Scientist: The target is an aminoglycoside phosphotransferase domain-containing protein from Legionella, possibly one domain of it: MQFAEKSLNHPTVIDCLGNELTAKIKQHFNALAKFFPNENESHLVHADFDPANILVDKIADEWTITGVLDWEFAFSGSPLWDIANMLRYAHQMPSAFAASFIQGLSTQFVLPQDWEMTIYLLNLMSLLDCLTRSTKTTKPKQCADIITLINYFEEKINGGRL
The starting minibinder, 92 residues long: QDISIITLPVDPGDPIIILVEIPGFLVLFFPSELTDKELKSLIDQLNEFVAKIKEDGSSLTSSEIRDRLLDELDKIRDKFGGKVRTFPLRVR

Computed backbone of the complex, before any changes:
Amino acid sequence: MQFAEKSLNHPTVIDCLGNELTAKIKQHFNALAKFFPNENESHLVHADFDPANILVDKIADEWTITGVLDWEFAFSGSPLWDIANMLRYAHQMPSAFAASFIQGLSTQFVLPQDWEMTIYLLNLMSLLDCLTRSTKTTKPKQCADIITLINYFEEKINGGRL
Amino acid sequence: QDISIITLPVDPGDPIIILVEIPGFLVLFFPSELTDKELKSLIDQLNEFVAKIKEDGSSLTSSEIRDRLLDELDKIRDKFGGKVRTFPLRVR
Repeated sequence: MQFAEKSLNHPTVIDCLGNELTAKIKQHFNALAKFFPNENESHLVHADFDPANILVDKIADEWTITGVLDWEFAFSGSPLWDIANMLRYAHQMPSAFAASFIQGLSTQFVLPQDWEMTIYLLNLMSLLDCLTRSTKTTKPKQCADIITLINYFEEKINGGRL
Repeated sequence: QDISIITLPVDPGDPIIILVEIPGFLVLFFPSELTDKELKSLIDQLNEFVAKIKEDGSSLTSSEIRDRLLDELDKIRDKFGGKVRTFPLRVR
């Protein structure tokens, strides 16, 4: 929560999202603070868990996950950070992607009751941080993509509350 | 052939999957809402990228291939924005 305020006050973020949306996101972070991961949770978190750090091999004519790389940012915390990273773009992938990932995860890990709200908040926070480094004038379609994703997660947060 | 297009027999509206294999990487592309011209442009760009990797292949380290891939993915994001989602995986 506190770390998100730095991004929401960043000039680039305010310029890209406007004052109204930025203020709405601040209100949601404050109102939904209880859904952020518990600071007492001490699981190993990769913190850079995206596809580029997943090792695969073709075994018996099937692609198989054989490892996870680049643990240099790892910390002790909530595994929901890694789940948020893996599912960030799931709405743009075949519907089976998220379903299969969650089914596999559920055999090893009990998801908290409100895990989806936590995932939305964590992704929204990560995307705001990405936006602080974006250049609207030189890379307008990349900036627009980030803004579209921010709106997507904001809508999920709002719809999930209702 | 290093580029494959996979159409899954799943729910209507699921994206096609463009699968690209280069040394050390398996990259999935999920285009959405592209015109036929835009899709052809994407496939042509990917074919050119793969051909250049093959041409330079034995002289490239794994790190150099990764850097070229990341640069190419950045160019694709510059051109198509969120209409092409990418999922690069490392291959042993």
Where on the target does it sit?

Colleague: On a site that mixes greasy and charged surface. Target loop residues Pro51 and Ala52 lead into a strand, Ile54 to Lys58, with Trp63 nearby. Beside them are Asp70, the helix residues Tyr89 and Gln92, then Met93, Pro94 and Ser95. Lys141, Gln142 and Asp145 line another helix. The binder covers this with its strand 4 (Arg85 to Val91), its helix 2 (around Asp74 to Phe80), Phe30 on strand 3, and a loop near residue 14. All of this, structures and rankings alike, is computed rather than measured, so real binding could turn out differently.

Scientist: Take the starting design as the reference. What happens with F80Q + R85V, one mutation on helix 2 and one on strand 4?

Colleague: That mutant ranks far worse. In the reference, binder Arg85 packs on target Tyr89, hydrogen-bonds Gln92 and forms a salt bridge with Asp145, while Phe80 only grazes Lys141. The mutant's pose is too uncertain to read contacts from. A likely factor is that valine has no charge to offer Asp145.

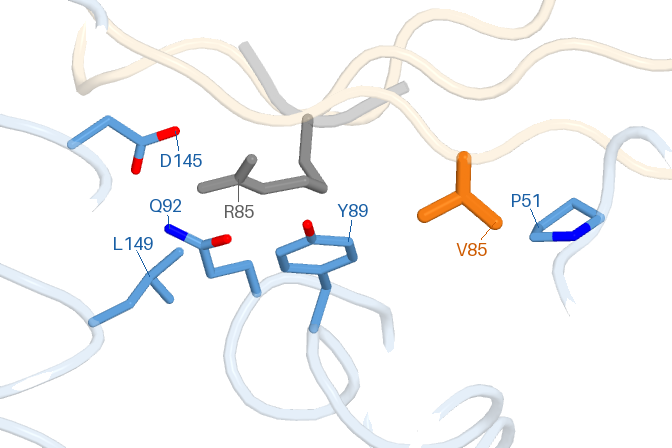
R85V laid onto the earlier design's pose, with the old side chain in gray, the new one in orange and target residues including Tyr89, Gln92 and Asp145 in blue. Here and below, any dashes link polar atoms that lie close in one sampled model; only those that persist from model to model count as bonds in the text.

Scientist: And D74H + R77N, both on helix 2?

Colleague: It is predicted to weaken binding, though less drastically. Asp74 starts with a salt bridge to target Lys139 and a hydrogen bond to Gln142; His74 holds nothing steadily. Arg77 packs on Gln142 and pairs with Asp145, whereas Asn77 just brushes Lys141 and Gln142. Hydrogen bonds from binder Asp78, Gly82 and Pro88 disappear too. Losing both charge pairs probably contributes.

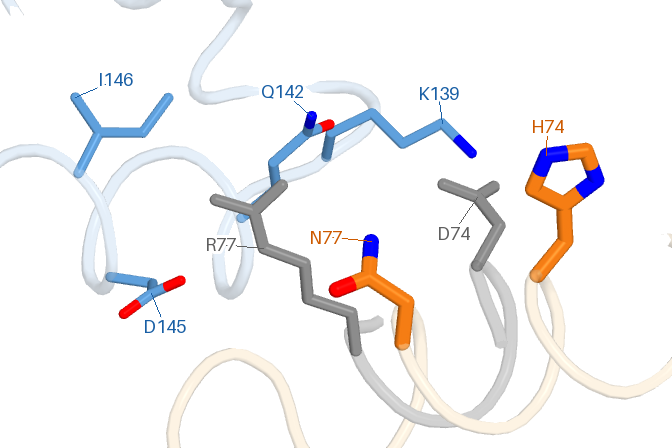
D74H and R77N near target Lys139, Gln142 and Asp145.

Scientist: What about D74F + F87R, which puts an aromatic on the helix and a charge on strand 4?

Colleague: By the model, this mutant is much less likely to bind. Phe87 normally packs against target Pro51, Met93 and Phe97, and Asp74 pairs with Lys139. No trustworthy pose emerges for the mutant, so the new contacts are unknown. Arginine's charge is presumably a poor match for that nonpolar patch.

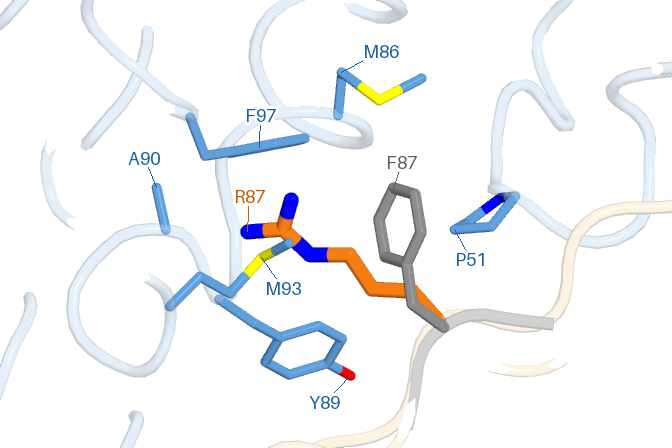
F87R laid onto the earlier design's pose, with target Pro51, Met93 and Phe97 among the residues drawn.

Scientist: Next, P15I + R77Q: a loop residue, and position 77 again.

Colleague: Expected to be a far weaker binder. Pro15 rests on target Met93 and Pro94 in the reference, and Arg77 reaches Gln142 and Asp145. The model does not place the mutant confidently. Glutamine is neutral, so it cannot replace the salt bridge to Asp145, which may be part of the problem.

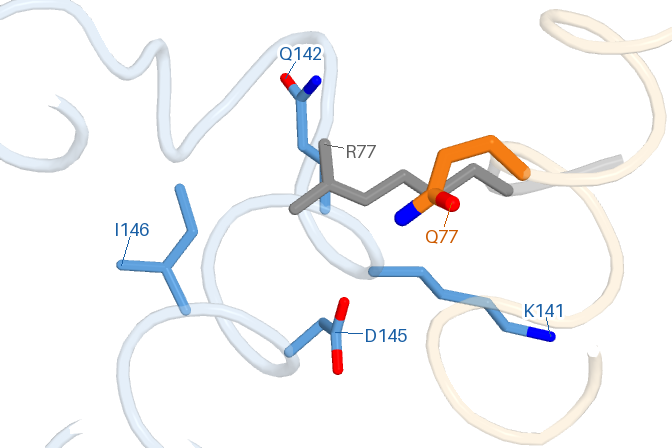
R77Q near target Lys141, Gln142 and Asp145.

Scientist: How does I17E + F30M do? Both residues face target Pro94.

Colleague: It underperforms badly in silico. Ile17 packs on Pro94, and Phe30 covers both Met93 and Pro94. With the mutations, the predicted complex is no longer reliable enough to describe. One plausible cause is the glutamate, which sets a negative charge against a nonpolar proline.

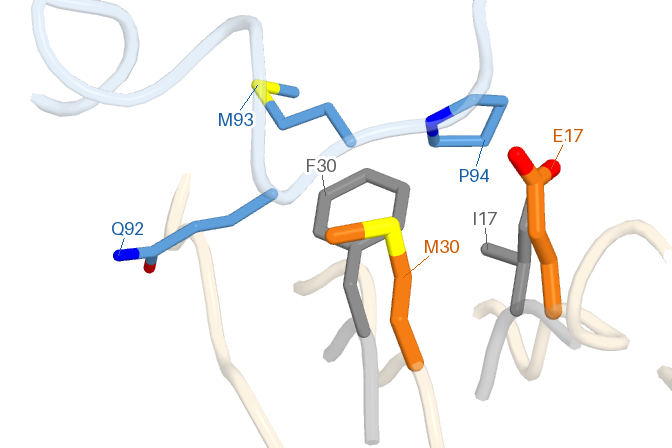
I17E and F30M near target Gln92, Met93 and Pro94.

Scientist: E21Y + F87L? The first is on strand 2, the second back on strand 4.

Colleague: The mutant ranks far below the reference. Glu21 makes only marginal contact with target Trp63, while Phe87 packs on Pro51, Met93 and Phe97. Again the pose is not dependable. Leucine is smaller than phenylalanine and has no ring, so it probably covers that patch less well.

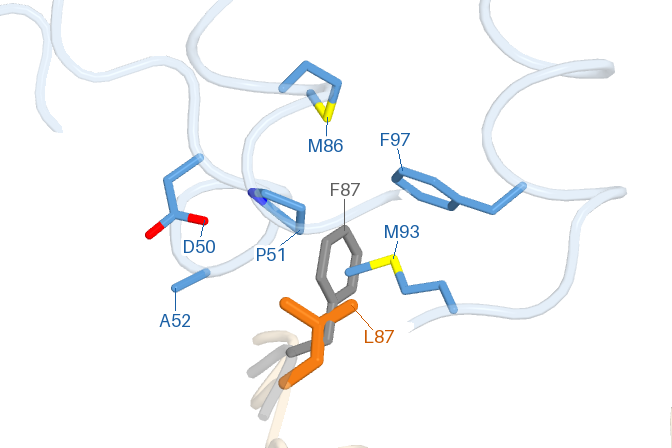
F87L near target Pro51, Met93 and Phe97.

Scientist: Then D14E + R77W, which lengthens an acid in the loop and puts a large aromatic on helix 2.

Colleague: This one outperforms the reference in silico and replaces it. Glu14 gives up packing on target Pro94, keeps its hydrogen bond to the backbone of Ser95 and adds one to the Ser95 side chain. Trp77 loses Arg77's salt bridge but packs across Lys141, Gln142 and Asp145. Binder Glu21 also gains a salt bridge with Lys58, although Asp74 and Asp78 lose their contacts. Tryptophan's broad surface may repay the lost charge, but nothing separates its effect from that of D14E.

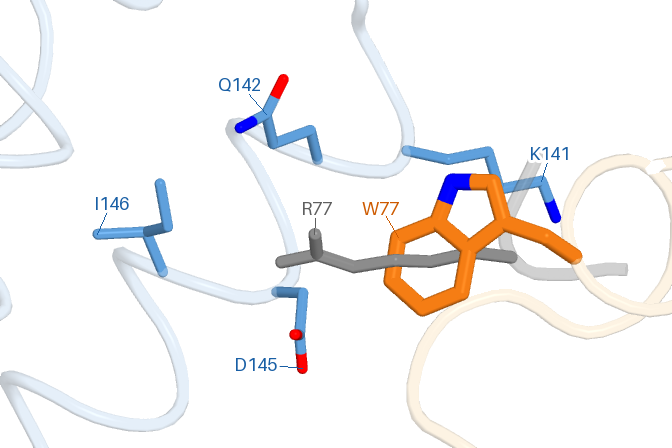
R77W near target Lys141, Gln142 and Asp145.

Scientist: With Glu14 and Trp77 now in the reference, what does R85L + R90V do on strand 4?

Colleague: It is predicted to weaken binding severely. Leu85 packs on target Tyr89 and Met93 but loses the hydrogen bond to Gln92 and the salt bridge with Asp145. Val90 still touches Leu55 and pairs with the backbone of Val56, yet it gives up the salt bridge with Asp70 and the backbone pairing with Ile54. Removing two positive charges that face target acids is the likeliest reason.

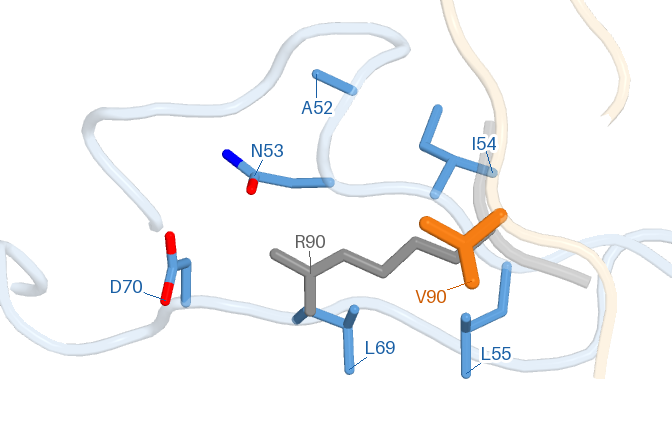
R90V near target Ala52, Ile54, Leu55, Leu69 and Asp70.

Scientist: F30A + F80I trims two aromatics. The result?

Colleague: A far weaker binder is expected. Phe30 packs on target Met93 and Pro94, while Phe80 barely meets Lys141. The mutant has no pose firm enough to interpret. Alanine is probably too small to fill in for the phenylalanine at position 30.

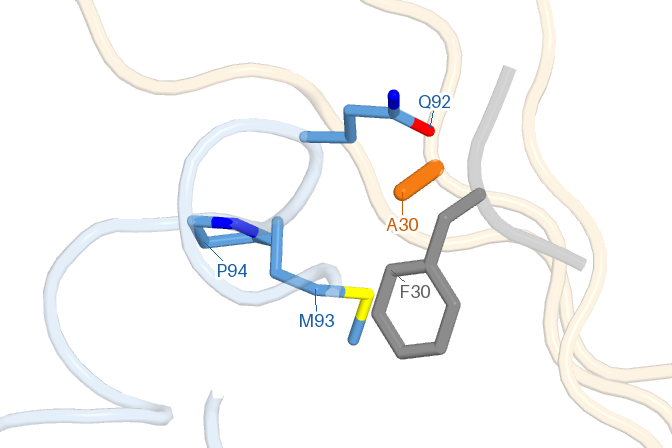
F30A near target Gln92, Met93 and Pro94.

Scientist: And L89W + R92M, toward the end of strand 4?

Colleague: Much less likely to bind, by the model. The contacts at the mutated positions hardly suffer: Trp89 still packs on target Pro51 and Val56, and Met92 keeps its backbone pairing with Val56 while adding Leu55. Elsewhere, Arg90 loses its salt bridge with Asp70 and Trp77 lets go of Gln142, though Asp78 gains one with Lys141. The lost Asp70 pairing may matter, but the contacts don't fully account for so large a drop.

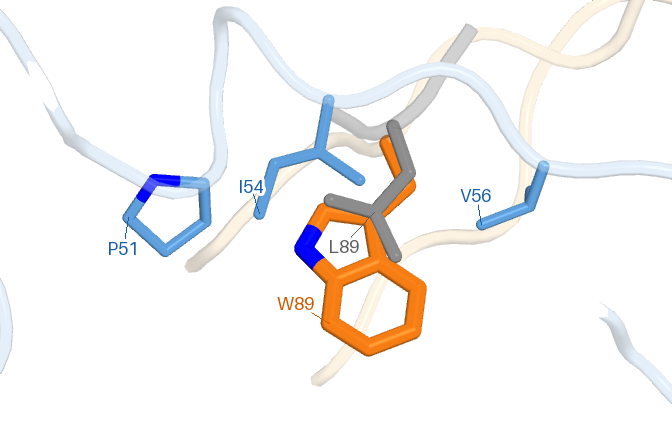
L89W near target Pro51, Ile54 and Val56.

Scientist: V10N + I17T swaps two greasy loop residues for polar ones. Both touch target Pro94.

Colleague: The mutant ranks better and becomes the new reference. The contacts don't show why. Asn10 holds nothing steadily, Thr17 only skims Pro94, and Arg90 loses hydrogen bonds to Ala52 and Ile54. All that can be said is that the model tolerates small, uncharged polar side chains here.

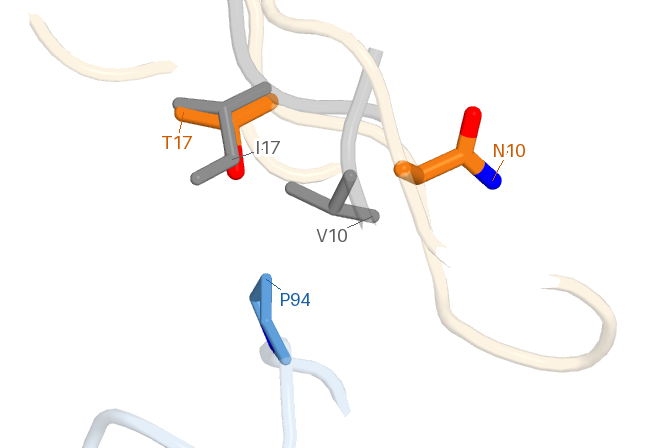
V10N and I17T near target Pro94.

Scientist: Carrying Asn10 and Thr17 along, what about G82N + F87M?

Colleague: It ranks worse, by a clear but not extreme margin. Asn82 actually gains contacts, with a backbone hydrogen bond to target Gln92 plus hydrogen bonding and packing at Asp145. Met87 stays on Pro51 and Met93 and picks up Phe97, but leaves Tyr89. Losing the aromatic ring at position 87 could contribute; otherwise the contact changes look mostly favorable and leave the result unexplained.

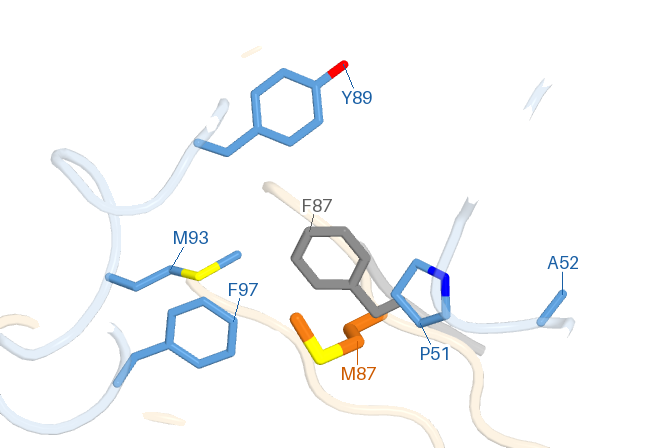
F87M near target Pro51, Tyr89, Met93 and Phe97.

Scientist: S32R + S58D adds a charge to each of two loops. Does that help?

Colleague: No, it is expected to be a much weaker binder. Ser32 merely grazes target Gln92, and Arg32 packs on it more fully. Position 58 has no steady contact before or after. Nothing at the interface explains the fall.

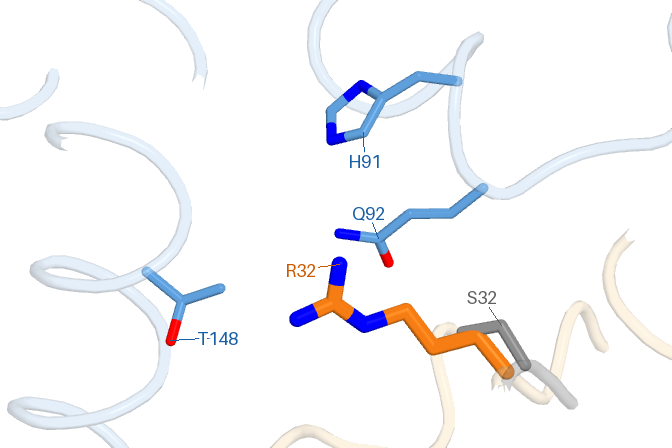
S32R near target His91, Gln92 and Thr148.

Scientist: S32R again, now as P9D + S32R?

Colleague: This also underperforms by a wide margin in silico. Here Arg32 finds no steady partner on the target, and position 9 has none in either version. Asn10 gains packing on Pro94 while Arg92 loses Leu55, which is too little to explain the result.

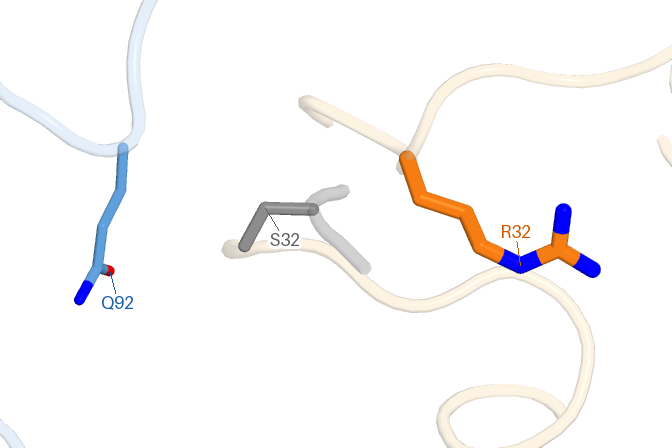
S32R near target Gln92.

Scientist: What if two strand 4 residues become glutamine, R85Q + L89Q?

Colleague: Binding is predicted to weaken greatly, and the binder sits differently on the target, so contacts can't be compared one for one. Gln85 keeps target Tyr89 and Gln92 but not the salt bridge with Asp145. Leu89 packs on Val56; Gln89 instead hydrogen-bonds Asp50 and Asn85 and packs on Tyr89. The missing positive charge at 85 is one plausible cause.

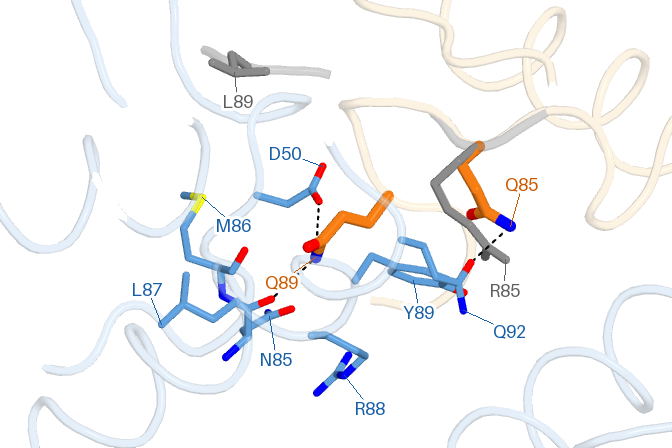
L89Q and R85Q, with the old binder laid onto the new pose, near target Asp50, Asn85, Tyr89 and Gln92.

Scientist: And R85Y + V91Y, two tyrosines on the same strand?

Colleague: The mutant ranks far worse. Arg85 has its usual partners in Tyr89, Gln92 and Asp145, and Val91 packs on target Trp63. What replaces them is unclear, because the predicted pose isn't reliable. Tyrosine can still stack, but it cannot supply arginine's positive charge to Asp145.

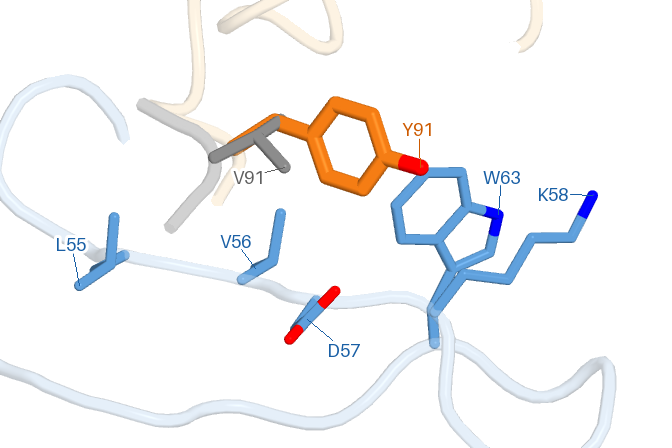
V91Y near target Leu55, Val56, Lys58 and Trp63.

Scientist: So which design stands at the end?

Colleague: The reference carrying V10N, D14E, I17T and R77W. It ranks far better than the starting design, and its predicted interface is confident.
Final design: QDISIITLPNDPGEPITILVEIPGFLVLFFPSELTDKELKSLIDQLNEFVAKIKEDGSSLTSSEIRDRLLDELDKIWDKFGGKVRTFPLRVR

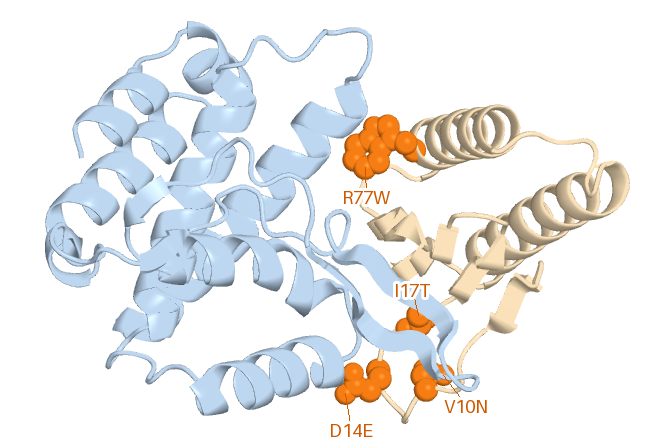
The whole final complex, target in pale blue and binder in pale orange, with the side chains that differ from the start as orange spheres.

Scientist: What does this target seem to want from a binder?

Colleague: Every mutation was paired with another, so these are leanings of the model, not isolated effects. The predictions favor arginine at 85, facing Asp145 and Gln92: valine, leucine, glutamine and tyrosine all appear in much weaker mutants. Arginine at 90, opposite Asp70, looks worth keeping too, on thinner evidence.

For the nonpolar patch around Pro51, Met93 and Pro94, they favor phenylalanine at 87 and 30. Smaller or charged replacements at 87, and smaller ones at 30, all come with losses. Leucine at 89 and valine at 91 also seem best left alone.

At 77, a broad tryptophan over Lys141, Gln142 and Asp145 appears in a better mutant, while asparagine and glutamine appear in worse ones. Glutamate at 14 suits Ser95, though it arrived together with that tryptophan. Near Pro94, threonine at 17 is accepted and glutamate is not. Arginine at 32 is best avoided, since both mutants carrying it fall far behind, for reasons the contacts don't reveal.